# Tuning a helical minibinder against ribonuclease VapC

The surface of ribonuclease VapC covered by this binder combines hydrophobic helical side chains with exposed loop backbone and a scattering of acidic and basic residues. The binder is a 92-residue miniprotein that meets this surface with three helices.

Target sequence: MTPAATRGLLDTSVFIASESGRPLLADLLPDESVVSAITIGELQAGVLTAADVDVRARRLATLEAVADIEILAVDAHVAAAWAMLRVHLAERGRRINVNDLWIAATALANAVPVVSQDDDFAPLEGAGGLQVIRV

Starting binder: SAREALKAELKKVYEEKLAAYKQILKDFWDTFPNADKRVDFLDRLYFGEVSPDDEDDDGLTEAEKALFASYYDQGFAAFLNVIKAKKAWKAV

Predicted structure:
Amino acid sequence: MTPAATRGLLDTSVFIASESGRPLLADLLPDESVVSAITIGELQAGVLTAADVDVRARRLATLEAVADIEILAVDAHVAAAWAMLRVHLAERGRRINVNDLWIAATALANAVPVVSQDDDFAPLEGAGGLQVIRV
Amino acid sequence: SAREALKAELKKVYEEKLAAYKQILKDFWDTFPNADKRVDFLDRLYFGEVSPDDEDDDGLTEAEKALFASYYDQGFAAFLNVIKAKKAWKAV
Repeated sequence: MTPAATRGLLDTSVFIASESGRPLLADLLPDESVVSAITIGELQAGVLTAADVDVRARRLATLEAVADIEILAVDAHVAAAWAMLRVHLAERGRRINVNDLWIAATALANAVPVVSQDDDFAPLEGAGGLQVIRV
Repeated sequence: SAREALKAELKKVYEEKLAAYKQILKDFWDTFPNADKRVDFLDRLYFGEVSPDDEDDDGLTEAEKALFASYYDQGFAAFLNVIKAKKAWKAV
């Protein structure tokens, strides 16, 4: 059903799902995958908070593998998109996780869809032309 | 043409990587059909919502736990191969 996108920003949930064995609709992945600097931060936080040595080692390996993917920075254009999306949500009485808002803003500023495993980005779909691909 | 032949070959590689990823997931859930609770616990552990001490006894032996963990490594590697193969195919 969903058309393949040329580029798409993979949300953190996609990498966690692939690591934990949850099924992904991998045939819906974009032609070229990119990640947000926010996702790198979330994965790094997961490494730092892991209490078990084996868990920490696995999370570090995940972070290293994901860091080879093109990382989109948070700059002033992303911040402007963030502000628009925040106002969009406030006008509709909706809320979203803070890090997810920054991820969506990164996607919007770079004119790429957000690729996500779940419905977390649904409140933002269409805002400023933002597209969301469920995998 | 040579470009058309290369593109067809890369598409085949992509399809093989996608099929391999899907087979790993199938083998995992066939082997551990009641793994939903353990998968949910591991996701929560990743986000710091629980600790390793909160793990319920799911009845898995140490050998089964090692096999479970092996599927994580295989699945993640296969997923990355799908990403790489699709990019290579579409670059032609």

At the start, binder helix 1 lies against target G21 and A26, while helix 2 meets target I16, R22, L43 and R59. Helix 3 runs from the patch around target F15 out to D31 and E32.

All structures and binding outcomes here come from computation, and none has been measured. Each step mutates the incumbent, meaning the best design so far, and is judged against it.

## Step 1: K86M

K86M, in helix 3, is predicted to be deleterious. Binder K86 hydrogen-bonds to the backbone of target L29 and rests against P30 and D31. Methionine has a similar reach without the charged amine, and the variant cannot be placed on the target reliably. The polar tip probably matters at this loop, and lysine stays.

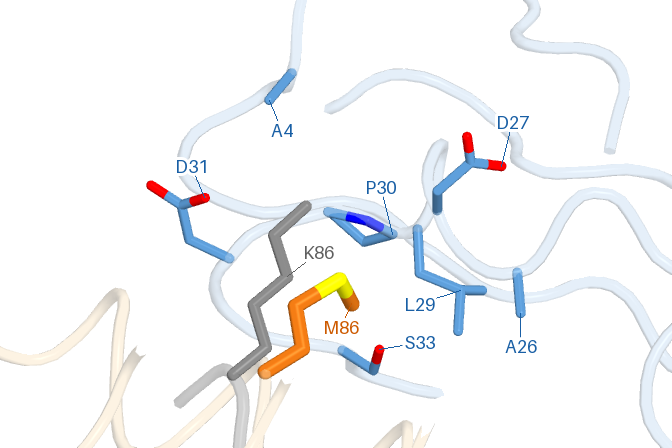
K86M laid onto the earlier pose near target L29, P30 and D31, with the old side chain gray, the new one orange and target residues blue. Here and below, any dashes link polar atoms that lie close in one sampled model; the text follows the consensus of the predictions, so the two can differ.

## Step 2: Y46W

Y46W, in helix 2, is expected to enhance affinity and is carried forward. The tyrosine lies against target I16, L43 and R59, with a backbone hydrogen bond to R59. Tryptophan gives up that bond but keeps the packing and extends it to T62, suggesting that the larger ring fills the site better. Elsewhere, binder Y21 gains a hydrogen bond to the backbone of target L24.

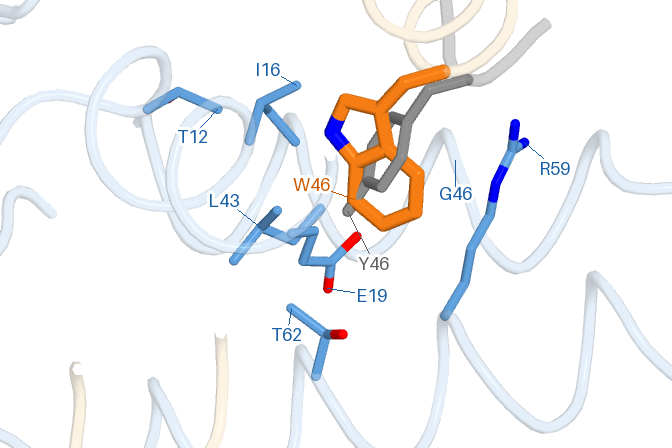
Y46W among target I16, L43, R59 and T62.

## Step 3: F76Y

With F76Y, the design is far less likely to bind, by the model. In the incumbent, this helix 3 phenylalanine nestles among target S18, E19, T62 and A65, and its backbone hydrogen-bonds to that of S18. The variant has no dependable binding geometry. The site may lack room or a partner for the added hydroxyl, and F76 is retained.

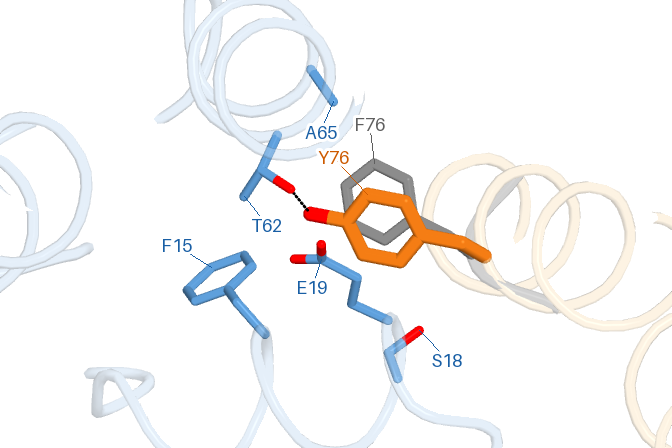
F76Y beside target F15, S18, E19, T62 and A65.

## Step 4: D43M

The helix 2 mutation D43M is inferior by the score and is dropped. Binder D43 forms a salt bridge with target R22, hydrogen-bonds to S20 and touches I16. Methionine finds no lasting contact, and the binder adopts a different pose. The carboxylate's interactions plausibly help to position this helix.

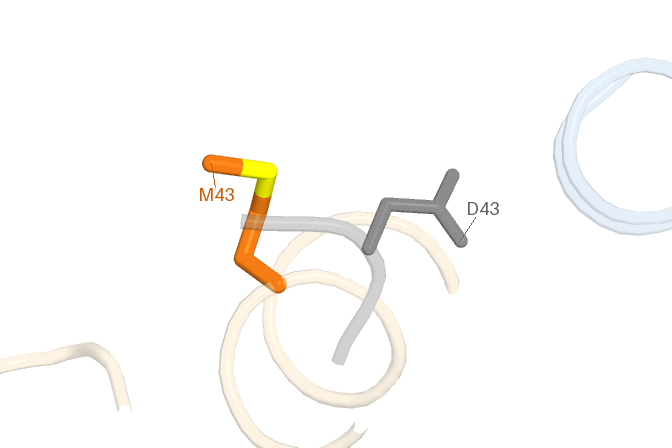
D43M with the old binder laid onto the new pose, where no target residue is near enough to draw.

## Step 5: L18W

L18W, in helix 1, is predicted to be very harmful. Binder L18 sits against target A26, whereas the tryptophan variant yields no trustworthy complex. A bulky indole may not fit where the helix passes this small residue, although no reliable structure confirms a clash. The incumbent keeps leucine.

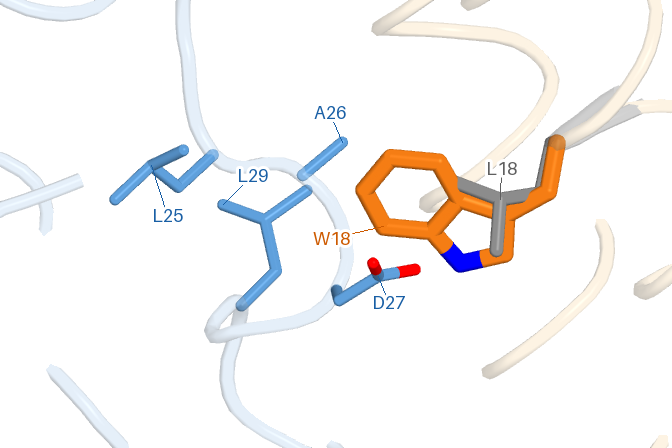
L18W laid onto the earlier pose, near target L25, A26, D27 and L29.

## Step 6: K86Y

K86Y is expected to reduce affinity and is set aside. In the incumbent, binder K86 makes a salt bridge with target D31 in addition to its L29 hydrogen bond and loop packing. The variant docks differently, with tyrosine touching target A67 and D68 and hydrogen-bonding to the latter. Together with K86M, this suggests that the acidic loop prefers a flexible, positive side chain.

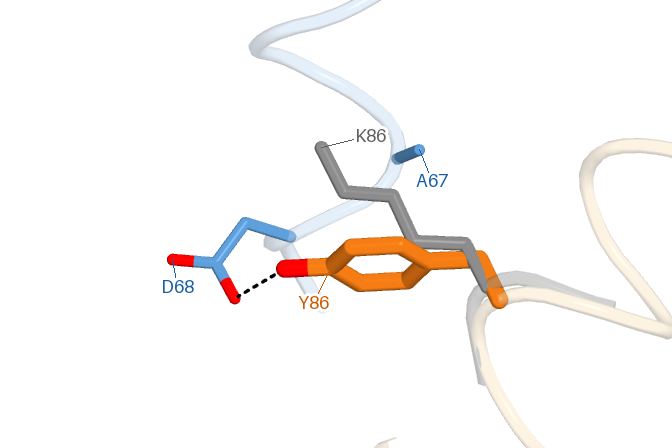
K86Y near target A67 and D68, with the old binder laid onto the new pose.

## Step 7: F76M

F76M is predicted to be harmful, so the incumbent stands. Methionine only grazes target F15 and T62, in place of the ring's contacts with S18, E19, T62 and A65. The pose shifts, binder W29 loses its hydrogen bond to the target G21 backbone, and binder D40 loses its salt bridge with target R22. Given the tyrosine result, this site seems to suit a plain aromatic ring.

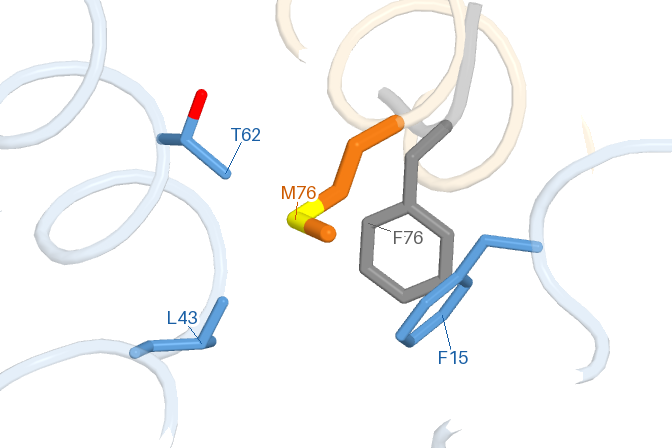
F76M near target F15, L43 and T62, with the old binder laid onto the new pose.

## Step 8: W46F

By the score, W46F is greatly inferior, and tryptophan remains. Phenylalanine keeps target L43 and T62 and picks up T12, but loses I16 and R59. As the pose shifts, binder Y21 parts from target L24 and A26, and binder K22 loses its salt bridge with target D27. New contacts, including a hydrogen bond from binder Y14 to the target A26 backbone, do not compensate. Smaller than tyrosine or tryptophan and lacking their polar groups, phenylalanine may be unable to span this site.

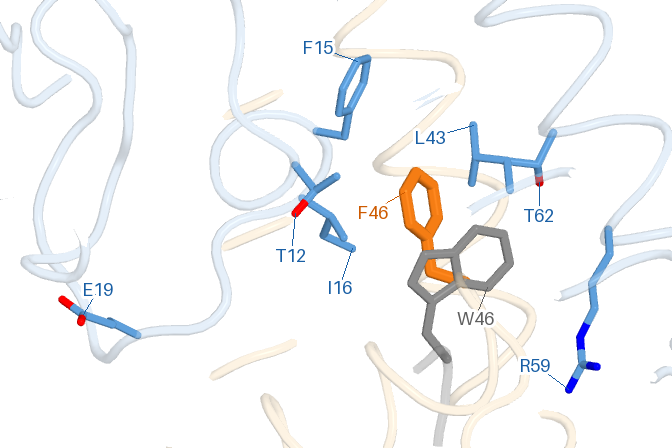
W46F among target T12, I16, L43, R59 and T62.

## Step 9: Y72A

Y72A, in helix 3, is predicted to be beneficial and joins the incumbent. The tyrosine hydrogen-bonds to target E19 and leans on E19 and R58, while alanine merely brushes S18 through G21. Binder K90 gains a salt bridge with target D31, and binder F76 loses touch with target A65. These contacts do not readily explain the gain, but the tyrosine's hydrogen bond appears dispensable.

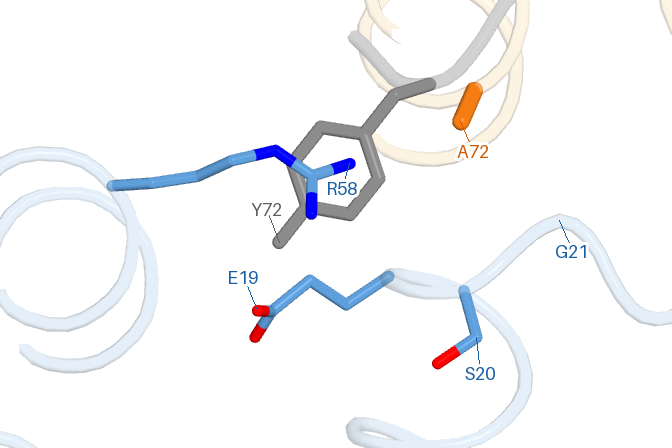
Y72A beside target E19, S20, G21 and R58.

## Step 10: F28A and F79H

Together, F28A and F79H are expected to reduce affinity sharply, and neither is kept. Binder F28, in helix 1, covers target G21, and F79, in helix 3, sits among target V14, S18, L24 and L29. The double mutant has no convincing placement. A polar histidine could be costly in that largely hydrophobic patch, but so could removing the ring over G21, and the effects cannot be separated.

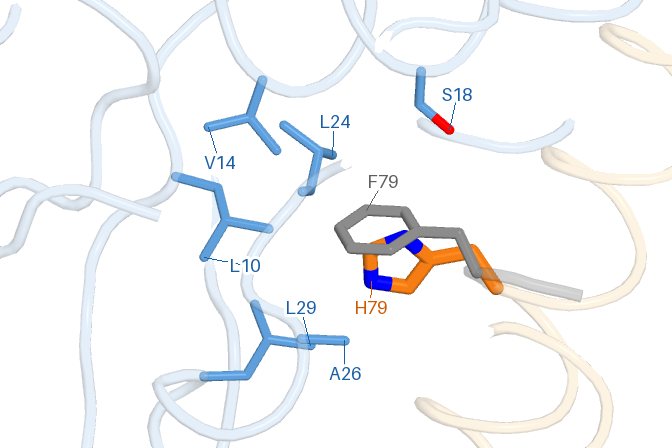
F79H laid onto the earlier pose, among target V14, S18, L24 and L29.

## Step 11: L80M

L80M makes the design more likely to bind, by the model, and is adopted. This helix 3 leucine scarcely reaches target A65, whereas methionine settles against F15, A65 and I69. Its longer, unbranched chain probably reaches hydrophobic surface that leucine leaves uncovered. Binder F76 also regains target A65, although binder K86 loses its salt bridge with target D31.

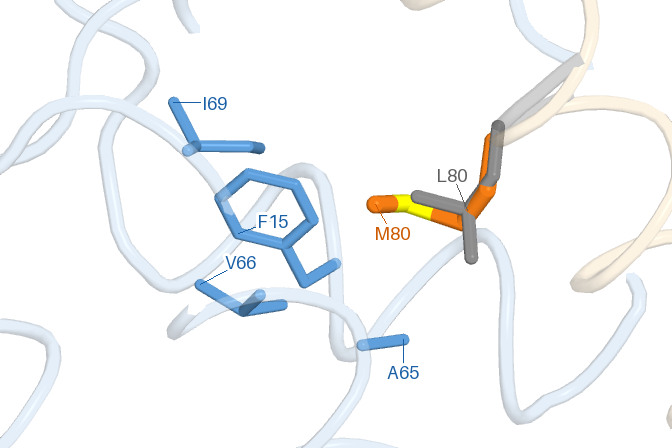
L80M beside target F15, A65, V66 and I69.

## Step 12: W29T

The helix 1 mutation W29T is predicted to be deleterious. Binder W29 hydrogen-bonds to the target G21 backbone and lies against P23, while threonine only skims G21. Binder L25, F28 and R38 gain contacts around target S20 and G21, but the binder's Y21 hydrogen bond and D40 salt bridge disappear. Threonine seems too short to hold this loop, and W29 stays.

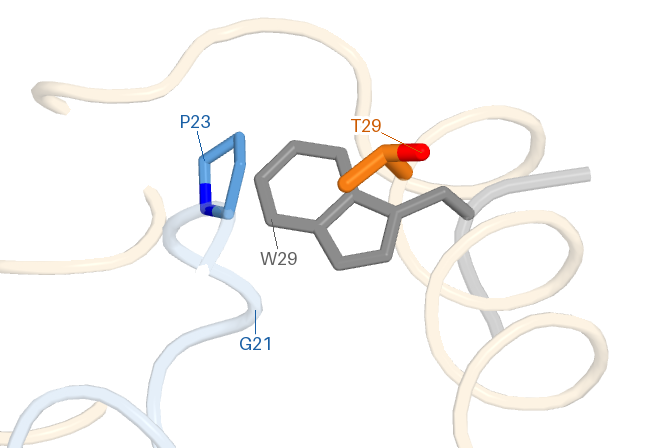
W29T next to target G21 and P23.

## Step 13: K22R

K22R, also in helix 1, is predicted to be neutral. Lysine and arginine each form a salt bridge with target D27, so either positive group appears adequate. With no clear advantage to the mutation, the incumbent keeps lysine.

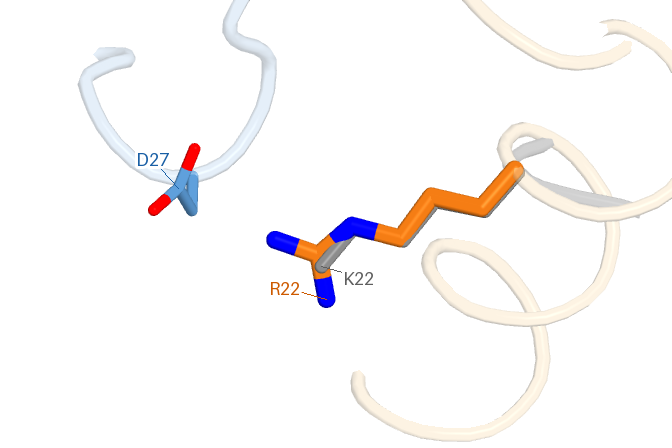
Binder mutation K22R beside target D27.

## Step 14: W29Y and W46Y

The pair W29Y and W46Y is inferior by the score, leaving both tryptophans in place. Binder Y29 preserves the hydrogen bond to target G21 and the contact with P23. Binder W46 now touches target I16, L43, G46 and R59 and hydrogen-bonds to E19, whereas Y46 touches only E19 and R59, with a backbone hydrogen bond to R59. Binder D40 also loses its salt bridge. Reduced packing at position 46 would agree with step 2, but W29Y is not tested alone.

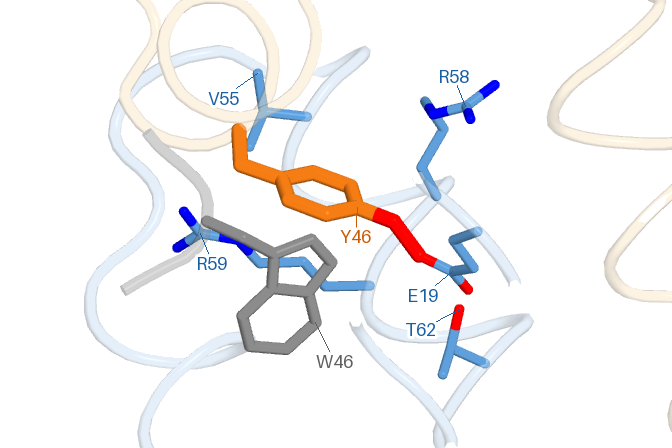
W46Y near target E19, R58, R59 and T62, with the old binder laid onto the new pose.

## Step 15: D43E

D43E is predicted to be helpful and enters the incumbent. Glutamate keeps the salt bridge with target R22, trading the hydrogen bond to S20 for packing against A17. Read alongside D43M, this points to negative charge as the important feature, with the extra methylene perhaps allowing a more comfortable reach.

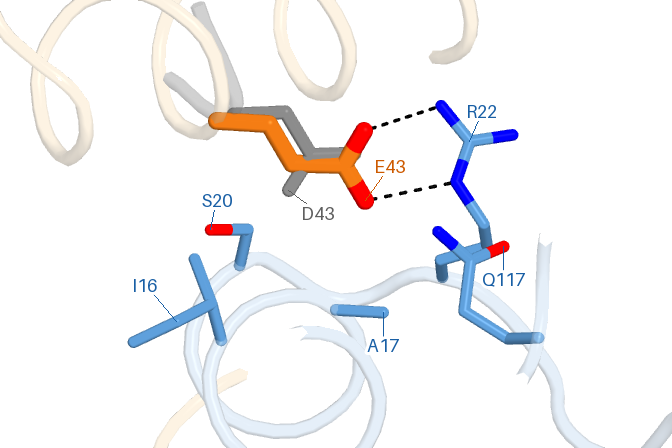
D43E among target I16, A17, S20 and R22.

## Step 16: Y21W

Y21W, in helix 1, is predicted to be strongly deleterious and is discarded. Binder Y21 hydrogen-bonds to the target L24 backbone and touches A26. Tryptophan instead bonds to the S18 backbone and rests on S18 and L24. Other contacts change too: binder F79 swaps target A26 for F15, and binder E43 and W46 lose target A17 and E42, respectively. Tyrosine probably places its hydrogen-bond donor better for this loop.

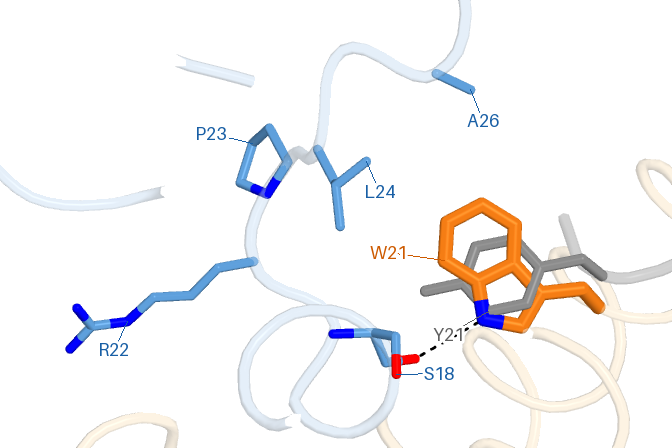
Y21W near target S18, L24 and A26.

## Step 17: F28L and F47R

Combining F28L and F47R is expected to enhance affinity, and both are kept. Binder L28 covers target G21 as phenylalanine does. In helix 2, R47 maintains the contact with target I16 and adds a salt bridge to D118. Binder L42 gains target S20, binder E43 moves from target A17 to I16, and binder W46 loses target E42. The new charge pair is an attractive explanation, but neither mutation can be credited separately.

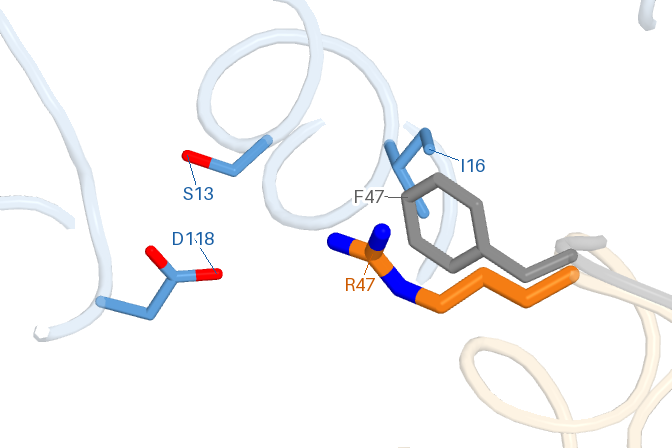
F47R beside target S13, I16 and D118.

## The resulting design

The best design overall carries F28L, D43E, Y46W, F47R, Y72A and L80M. It is far superior to the start by the score, and its interface is predicted with confidence.

Final binder: SAREALKAELKKVYEEKLAAYKQILKDLWDTFPNADKRVDFLERLWRGEVSPDDEDDDGLTEAEKALFASYADQGFAAFMNVIKAKKAWKAV

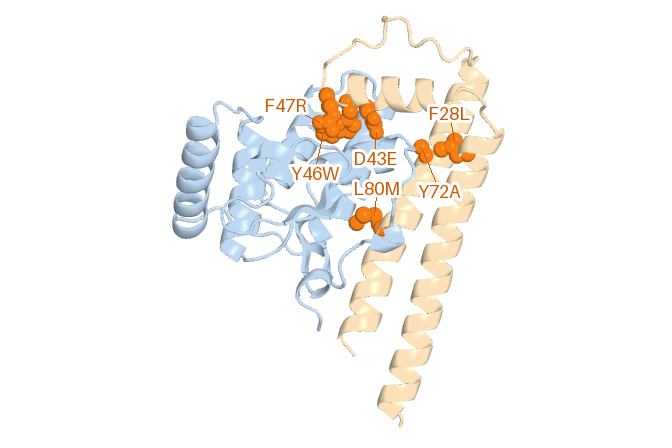
The final complex, with the target pale blue, the binder pale orange and side chains that differ from the start as orange spheres.

## What VapC wants from a binder

Over the target's hydrophobic surface, the predictions favor tryptophan at binder position 46, phenylalanine at 76 and methionine at 80. Binder F79 also occupies a hydrophobic patch, though its only test is a double mutation. Along the target stretch from G21 to A26, they favor binder Y21 and W29, which combine packing with hydrogen bonds to exposed backbone, and a moderately sized leucine at 18.

Around these contacts, the predictions favor complementary charges: glutamate at binder position 43 for target R22, lysine or arginine at 22 for target D27, and lysine at 86 for the loop around target D31. Arginine at 47, facing target D118, is favored in combination with leucine at 28.

The changes to avoid, by the model, are uncharged replacements at binder positions 43 and 86, smaller residues at 46, threonine at 29, tyrosine or methionine at 76, and tryptophan at 18 or 21. Extra bulk appears useful only where it fits, and at position 72 the predictions prefer alanine to tyrosine even though it makes less contact.